# Side-chain changes in a nanobody against a cyclin-dependent kinases regulatory subunit

The target was the cyclin-dependent kinases regulatory subunit from Pezizomycotina.

Target sequence: MEKTSARQRRPRLLTDKERDRLEEFVDLIHYSDRYSDKQYEYRHVMLPKQMLKQIPKDYFDTETGTLKILHEEEWRGLGITQSLGWQHYEIHAPEPHILLFKRPKNFQTNAQ

Starting nanobody, numbered sequentially rather than by an antibody scheme: EVQLLESGGGEVQPGGSLRLSCAASGFTVSDAFMSWYRQAPGKQREWVSIILPGGSTLYAESVKGRFTISRDNAKNTLYLQMSSLRAEDTAVYYCARMSFSSDPDYGNGGTYWGQGTLVTVKP

Folding the sequences together gives this model.
Amino acid sequence: MEKTSARQRRPRLLTDKERDRLEEFVDLIHYSDRYSDKQYEYRHVMLPKQMLKQIPKDYFDTETGTLKILHEEEWRGLGITQSLGWQHYEIHAPEPHILLFKRPKNFQTNAQ
Amino acid sequence: EVQLLESGGGEVQPGGSLRLSCAASGFTVSDAFMSWYRQAPGKQREWVSIILPGGSTLYAESVKGRFTISRDNAKNTLYLQMSSLRAEDTAVYYCARMSFSSDPDYGNGGTYWGQGTLVTVKP
């Protein structure tokens, strides 16, 4: 089962109050080393489990109870600060507090 | 102190199977992001598979459907079940514990590596 693509919905930006509630977790977000196959670089981003309680409910897929595939503006709004070109993606049976990212192996990080 | 000790490598015919083991000490396998890598002679080390703390698994495209990563939390041991082996699977296989950082721009490798176990698929 595959969730609705982020490309098919408009980004839902955080309100100022929502962003304020998430600010305490930003320094607790953790980033894995990158790994790659022939086509993509990959990275995992781990959110503190307590952070999930403060993320707006409409960021979650009601069927699975896990995060939707987020637009860049949305996951950056959560406080994830990695470089350009990363795309949030999911595997079957995702873990709620771990976001998976991939990027084409030859992506130019200064492409705006 | 963290240690990773791989075993189970050997020689096998094409189409055969092997199970690799990685005994871990100094940390709890189920709390970590654990992975397998391999390095064929004269080639760069490449990622094979990863298992996340919650049990979700990912595989490199070249091994999907043939390899299965798993763990036994009671034995603190990581496994790689390999089947339908091909000559191109010949490599030294490494167990690894992935590192994490609070700084998003450091791709620094605090990754811990085992010493490797050799798998040879005979022509």

Nothing was measured in a laboratory; structures and outcomes alike were computed predictions.

## Glycine in place of Ser56

According to the prediction, glycine in place of Ser56 made the binder no better or worse at holding the target. In CDR2, the serine had rested against target Ile91 and hydrogen-bonded to the backbone of target Ala93. Glycine only grazed Ile91, suggesting that these contacts were dispensable. The starting sequence remained the working design.

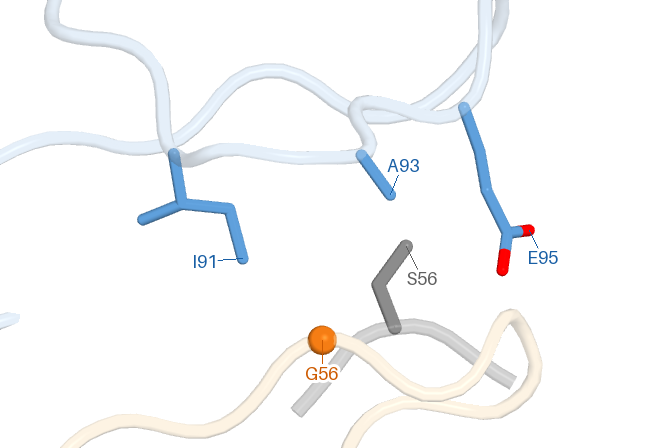
Glycine (orange, new) in place of Ser56 (gray, old), with target Ile91, Ala93 and Glu95 in blue. Only one of the repeated predictions is pictured each time, with dashes for its possible hydrogen bonds; only those that persist from model to model count as bonds in the text.

## Glutamate in place of Gly54

Our model estimated that glutamate in place of Gly54, in CDR2, diminished binding. The glycine backbone had hydrogen-bonded to target Glu95, whereas glutamate found no lasting partner, and binder Leu52 lost its contact with target His44. Charge repulsion or reduced loop flexibility may have been responsible. Glycine was retained.

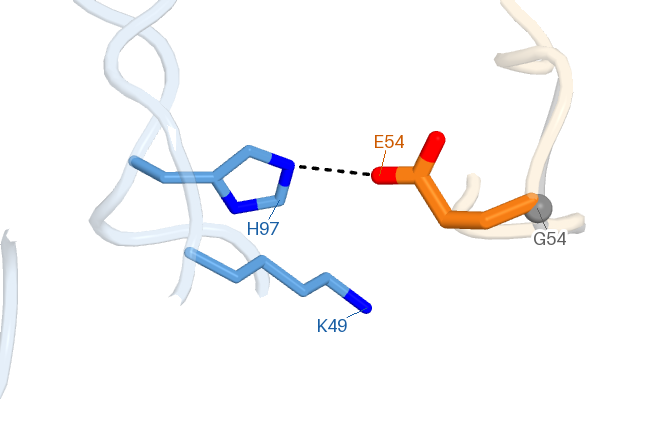
Glutamate in place of Gly54, with the old binder overlaid on the new pose and target Lys49 and His97 drawn.

## Valine in place of Phe100 and leucine in place of Ser102

Valine in place of Phe100 and leucine in place of Ser102, both in CDR3, appeared beneficial to predicted binding. Valine preserved the contacts with target His30, Tyr31 and Ser32 but gave up Met46. Where serine had only skimmed the surface, leucine packed against target Leu28 and His30, plausibly burying more nonpolar area. This design could not separate their contributions, and both changes entered the working design.

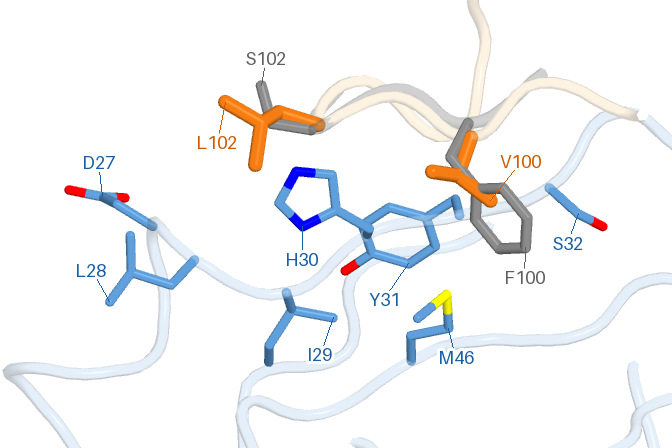
Valine in place of Phe100 and leucine in place of Ser102, with target Asp27 through Ser32 and Met46.

## Histidine in place of Ser56

With histidine in place of Ser56, the nanobody was predicted to bind more loosely than the working design. The ring lay against target Ile91, but the hydrogen bond to target Ala93 disappeared, as did contacts from binder Leu52 and Leu58 to target Glu95 and Tyr89, respectively. Since glycine had been tolerated, bulk seemed a likelier cause than the missing bond. Serine stayed.

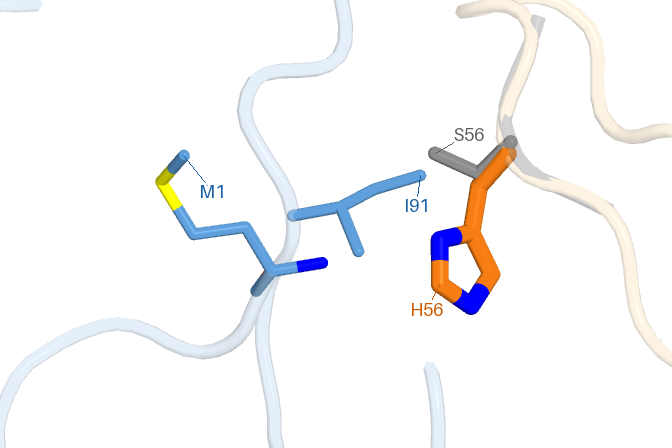
Histidine in place of Ser56, with the old binder overlaid on the new pose and target Met1 and Ile91 drawn.

## Phenylalanine in place of Leu52

Computationally, the binder carrying phenylalanine in place of Leu52 bound more favorably than the working design. This CDR2 leucine had leaned on target Glu95, whereas phenylalanine met target His44, His92 and Ile98. Two histidine rings and an aliphatic side chain probably offered an aromatic residue a good seat. Nearby, binder Ser56 switched its hydrogen bond from target Ala93 to His92. The change was carried forward.

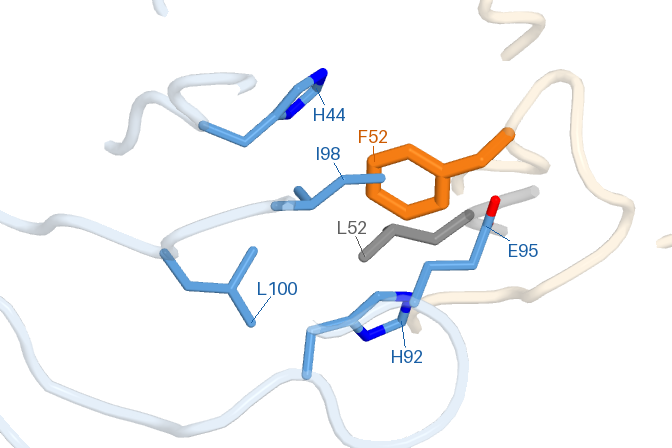
Phenylalanine in place of Leu52, with target His44, His92, Glu95, Ile98 and Leu100.

## Asparagine in place of Ser99 and glycine in place of Tyr106

According to the prediction, asparagine in place of Ser99 and glycine in place of Tyr106 made the binder worse at holding the target. Asparagine kept the backbone pairing with target Asp33 and added packing and another hydrogen bond there. Neither residue at 106 steadily touched the target, so local contacts did not explain the decline, although binder Trp47 and Met98 each lost packing. Neither CDR3 change was kept.

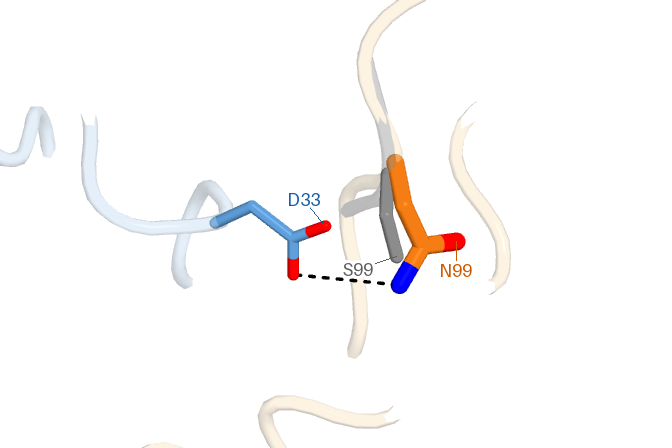
Asparagine in place of Ser99, with target Asp33.

## Phenylalanine in place of both Met98 and Pro104

Our model estimated that phenylalanine in place of both Met98 and Pro104 greatly diminished binding. These CDR3 positions kept their target partners: Tyr35 and His44 for the first, and Tyr31, Arg43 and Gln82 for the second, which also reached Thr81. However, the salt bridge from binder Glu46 to target Lys38 was lost. Crowding or the loss of proline's rigidity might have contributed, and the pair was discarded.

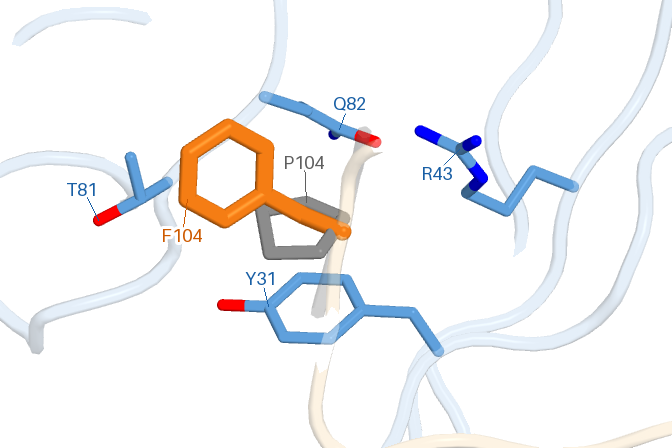
Phenylalanine in place of Pro104, with target Tyr31, Arg43, Thr81 and Gln82.

## Asparagine in place of Leu102

Asparagine in place of Leu102 appeared inconsequential for predicted binding. It stayed against target His30 and exchanged packing with target Leu28 for a hydrogen bond to the backbone of target Asp27. The polar contact may have compensated for the nonpolar one. The working design kept leucine.

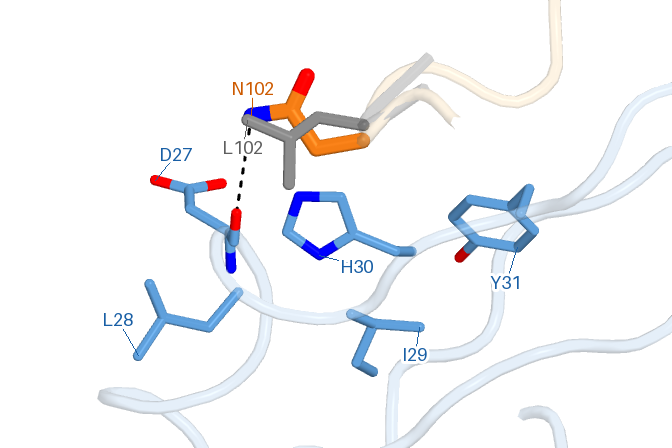
Asparagine in place of Leu102, with target Asp27 through Tyr31.

## Serine in place of Leu102 and glycine in place of Asn108

Serine in place of Leu102 and glycine in place of Asn108 gave a looser predicted binder than the working design. Serine reached target His30 but not Leu28, while position 108, also in CDR3, only brushed target Asp33 before and after. Binder Trp47 also lost packing against target Ser36. Reduced burial was a possible cause, though neither change was isolated. Both were dropped.

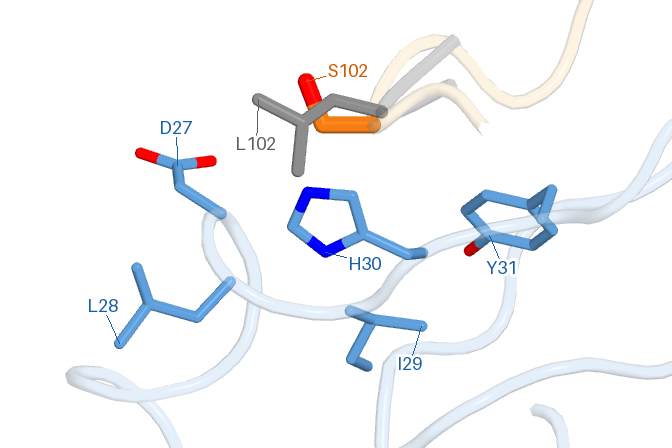
Serine in place of Leu102, with target Asp27 through Tyr31.

## Aspartate in place of Phe52 and isoleucine in place of Leu102

Computationally, the binder carrying aspartate in place of Phe52 and isoleucine in place of Leu102 bound far less favorably than the working design. Aspartate retained target Ile98 but lost both histidines, and isoleucine lost target Leu28. The binder shifted, breaking framework contacts with target Tyr35, Ser36 and Lys38. Putting a charge where a ring had packed was plausibly costly, but isoleucine may have contributed. Neither was adopted.

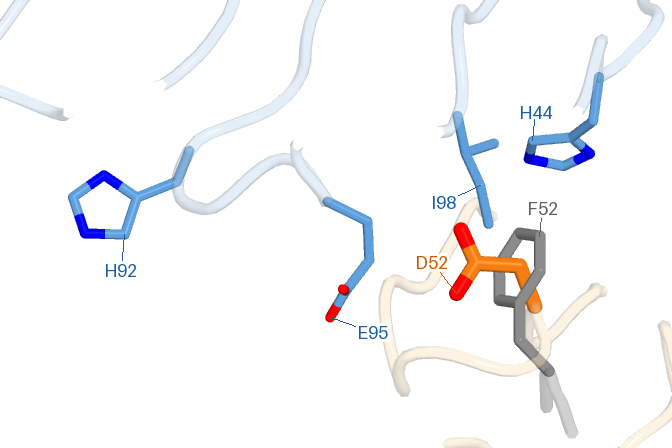
Aspartate in place of Phe52, with target His44, His92, Glu95 and Ile98.

## Phenylalanine in place of Val100 and asparagine in place of Leu102

According to the prediction, phenylalanine in place of Val100 and asparagine in place of Leu102 made the binder much worse at holding the target. Valine had by then settled against target His30 and Met46, and phenylalanine added Tyr31, Ser32 and His44. Yet asparagine scarcely reached the target, and the salt bridge to target Lys38 disappeared. Because asparagine alone had been tolerated, the larger ring, alone or in combination, was the likely cause. The working design stood.

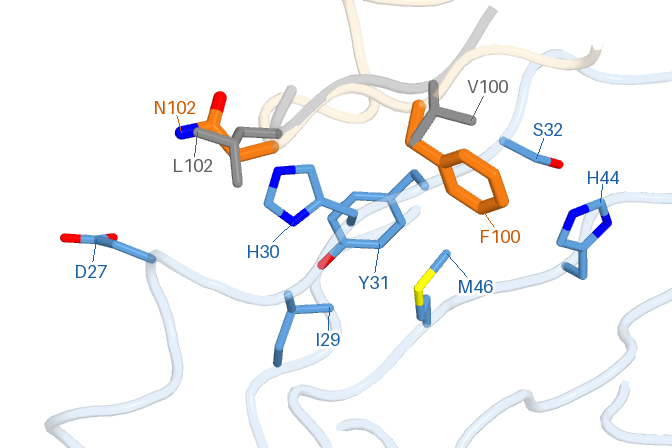
Phenylalanine in place of Val100 and asparagine in place of Leu102, with target residues including His30, Tyr31, Ser32, His44 and Met46.

## Tryptophan in place of Phe33 and histidine in place of Ser99

Our model estimated that tryptophan in place of Phe33 and histidine in place of Ser99 diminished binding. In CDR1, tryptophan kept target His44 and Met46 and added Ser32, while histidine preserved the backbone pairing with target Asp33. Framework contacts with target Tyr35, Ser36 and Lys38 were lost, perhaps because the larger residues altered how the binder sat. Both changes were set aside.

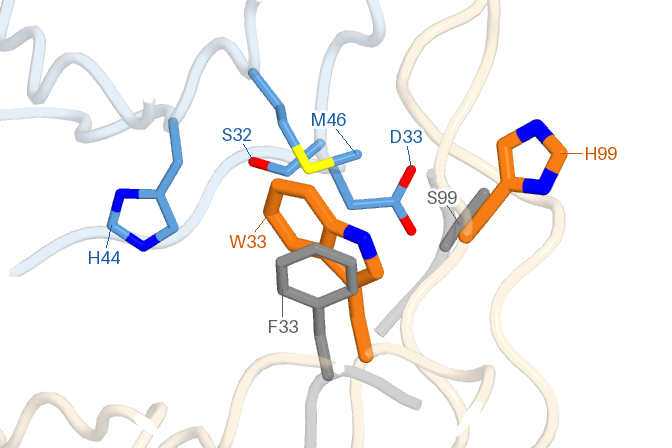
Tryptophan in place of Phe33 and histidine in place of Ser99, with target Ser32, Asp33, His44 and Met46.

## Asparagine in place of Phe52 and glutamine in place of Thr57

Asparagine in place of Phe52 and glutamine in place of Thr57, both in CDR2, appeared highly detrimental to predicted binding. The ring's packing against target His44, His92 and Ile98 gave way to glancing contacts, and glutamine lost threonine's faint touch on His92. Binder Ser56 also lost its hydrogen bond to that histidine. Removal of the ring was a plausible but unisolated cause. Neither change was kept.

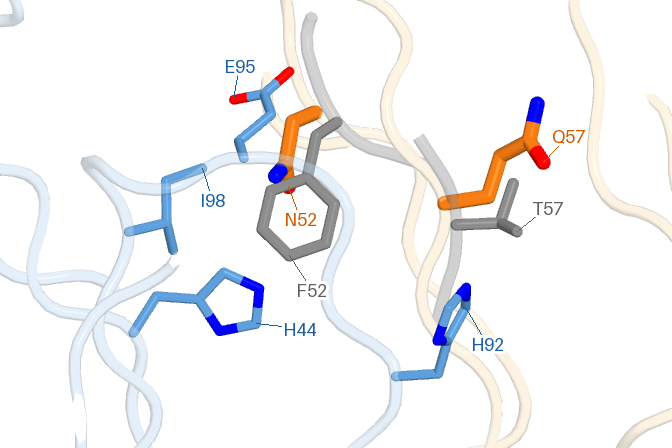
Asparagine in place of Phe52 and glutamine in place of Thr57, with target His44, His92, Glu95 and Ile98.

## Glycine in place of both Leu102 and Asn108

With glycine in place of both Leu102 and Asn108, the nanobody was predicted to bind more loosely than the working design. Position 102 no longer packed against target Leu28 and His30, although binder Gly108 gained a backbone hydrogen bond to target Asp33. Lost packing or a more flexible CDR3 may have outweighed that gain. The pair was dropped.

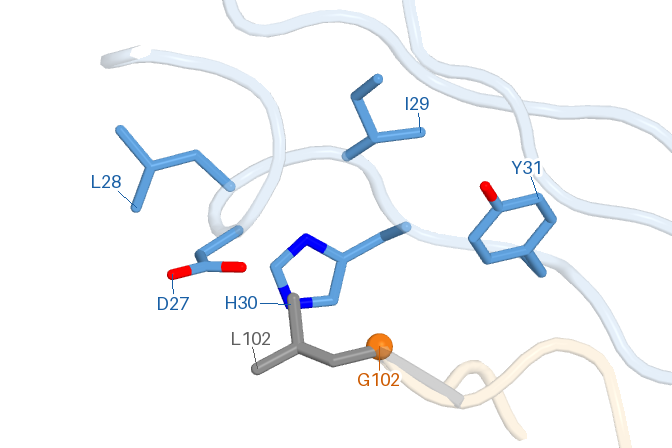
Glycine in place of Leu102, with target Asp27 through Tyr31.

## Asparagine in place of Ser99

Computationally, the binder carrying asparagine in place of Ser99 bound comparably to the working design. Both residues paired with target Asp33 through the backbone, an interaction many side chains can support. The earlier decline with this change therefore probably came from glycine in place of Tyr106, or from the combination. Serine was retained.

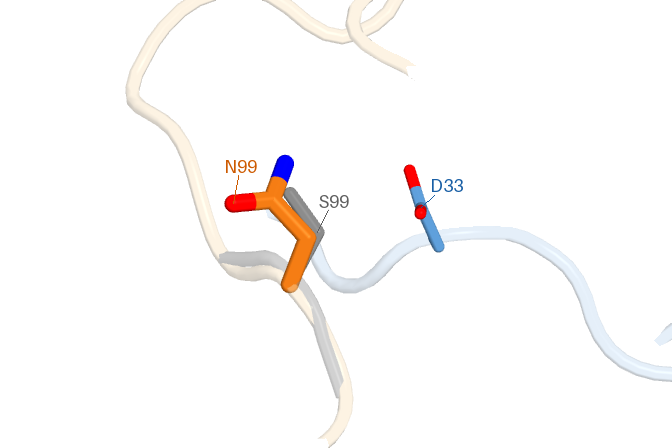
Asparagine in place of Ser99, with target Asp33.

## Tyrosine in place of Thr57 and isoleucine in place of Leu58

According to the prediction, tyrosine in place of Thr57 and isoleucine in place of Leu58 made the binder better at holding the target. Tyrosine, like threonine, only grazed target His92. Isoleucine kept target Leu100 and added Tyr35, while binder Ile50 gained target His44. Closer nonpolar packing along CDR2 was a reasonable explanation, though neither change could be credited alone. Both joined the working design.

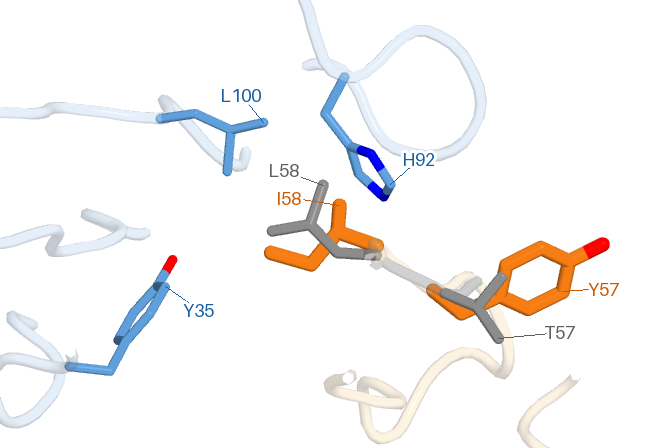
Tyrosine in place of Thr57 and isoleucine in place of Leu58, with target Tyr35, His92 and Leu100.

## Serine in place of Leu102 with glycine in place of Asn108

Our model estimated that serine in place of Leu102 and glycine in place of Asn108 left binding about level with the updated working design. Packing against target Leu28 was again lost, and position 108 drew back from target Asp33. A new salt bridge between binder Lys64 and target Glu90 may have compensated. The pair was not adopted, but its differing outcomes suggested a dependence on the surrounding sequence.

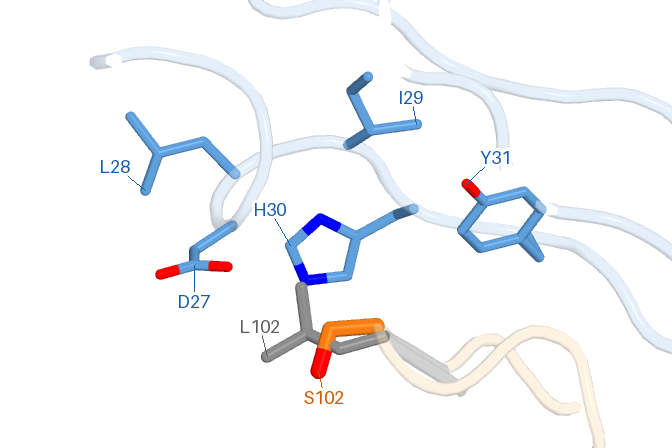
Serine in place of Leu102, with target Asp27 through Tyr31.

## The final design and what the predictions favored

The best design carried phenylalanine in place of Leu52, tyrosine in place of Thr57, isoleucine in place of Leu58, valine in place of Phe100 and leucine in place of Ser102. It was predicted to bind far better than the starting nanobody, with a confidently modelled interface.

Final sequence: EVQLLESGGGEVQPGGSLRLSCAASGFTVSDAFMSWYRQAPGKQREWVSIIFPGGSYIYAESVKGRFTISRDNAKNTLYLQMSSLRAEDTAVYYCARMSVSLDPDYGNGGTYWGQGTLVTVKP

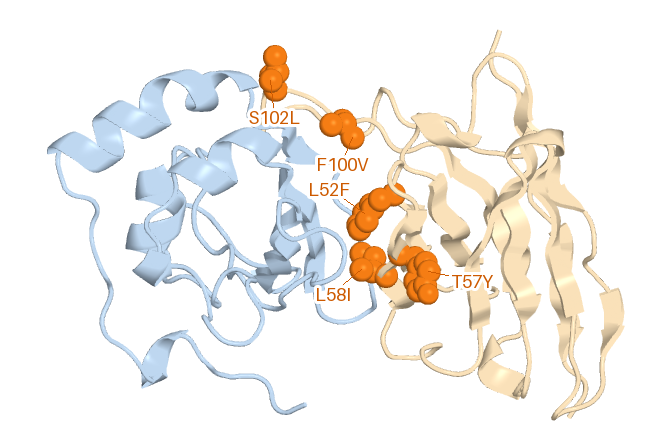
The whole final complex, with the target in pale blue, the binder in pale orange and side chains that differ from the start as orange spheres.

The predictions favored nonpolar side chains fitted to the target's strands and adjoining loops. In CDR2, this meant an aromatic ring at 52 against target His44, His92 and Ile98, a small residue at 56, and Tyr57 together with Ile58. In CDR3, they favored compact valine at 100 and a residue at 102 able to reach target Leu28 or bond to Asp27, although that preference depended on context.

Binder Ser99 and Ser101 paired backbone to backbone with target Asp33 and Tyr31, and position 99 also accepted asparagine. Binder Phe33, Tyr37, Trp47, Ile50 and Met98 covered the surface around target Tyr35 and His44, binder Pro104 lay against target Tyr31 and Gln82, and binder Glu46 formed a salt bridge with target Lys38.

The predictions disfavored glutamate at binder position 54 and histidine at 56. On the less certain evidence of paired changes, they also disfavored small polar residues at 52, larger aromatics at 33, 98, 100 and 104, and glycine at 102 or 106. Extra local contacts repeatedly failed to improve predicted binding when framework contacts were lost along with them.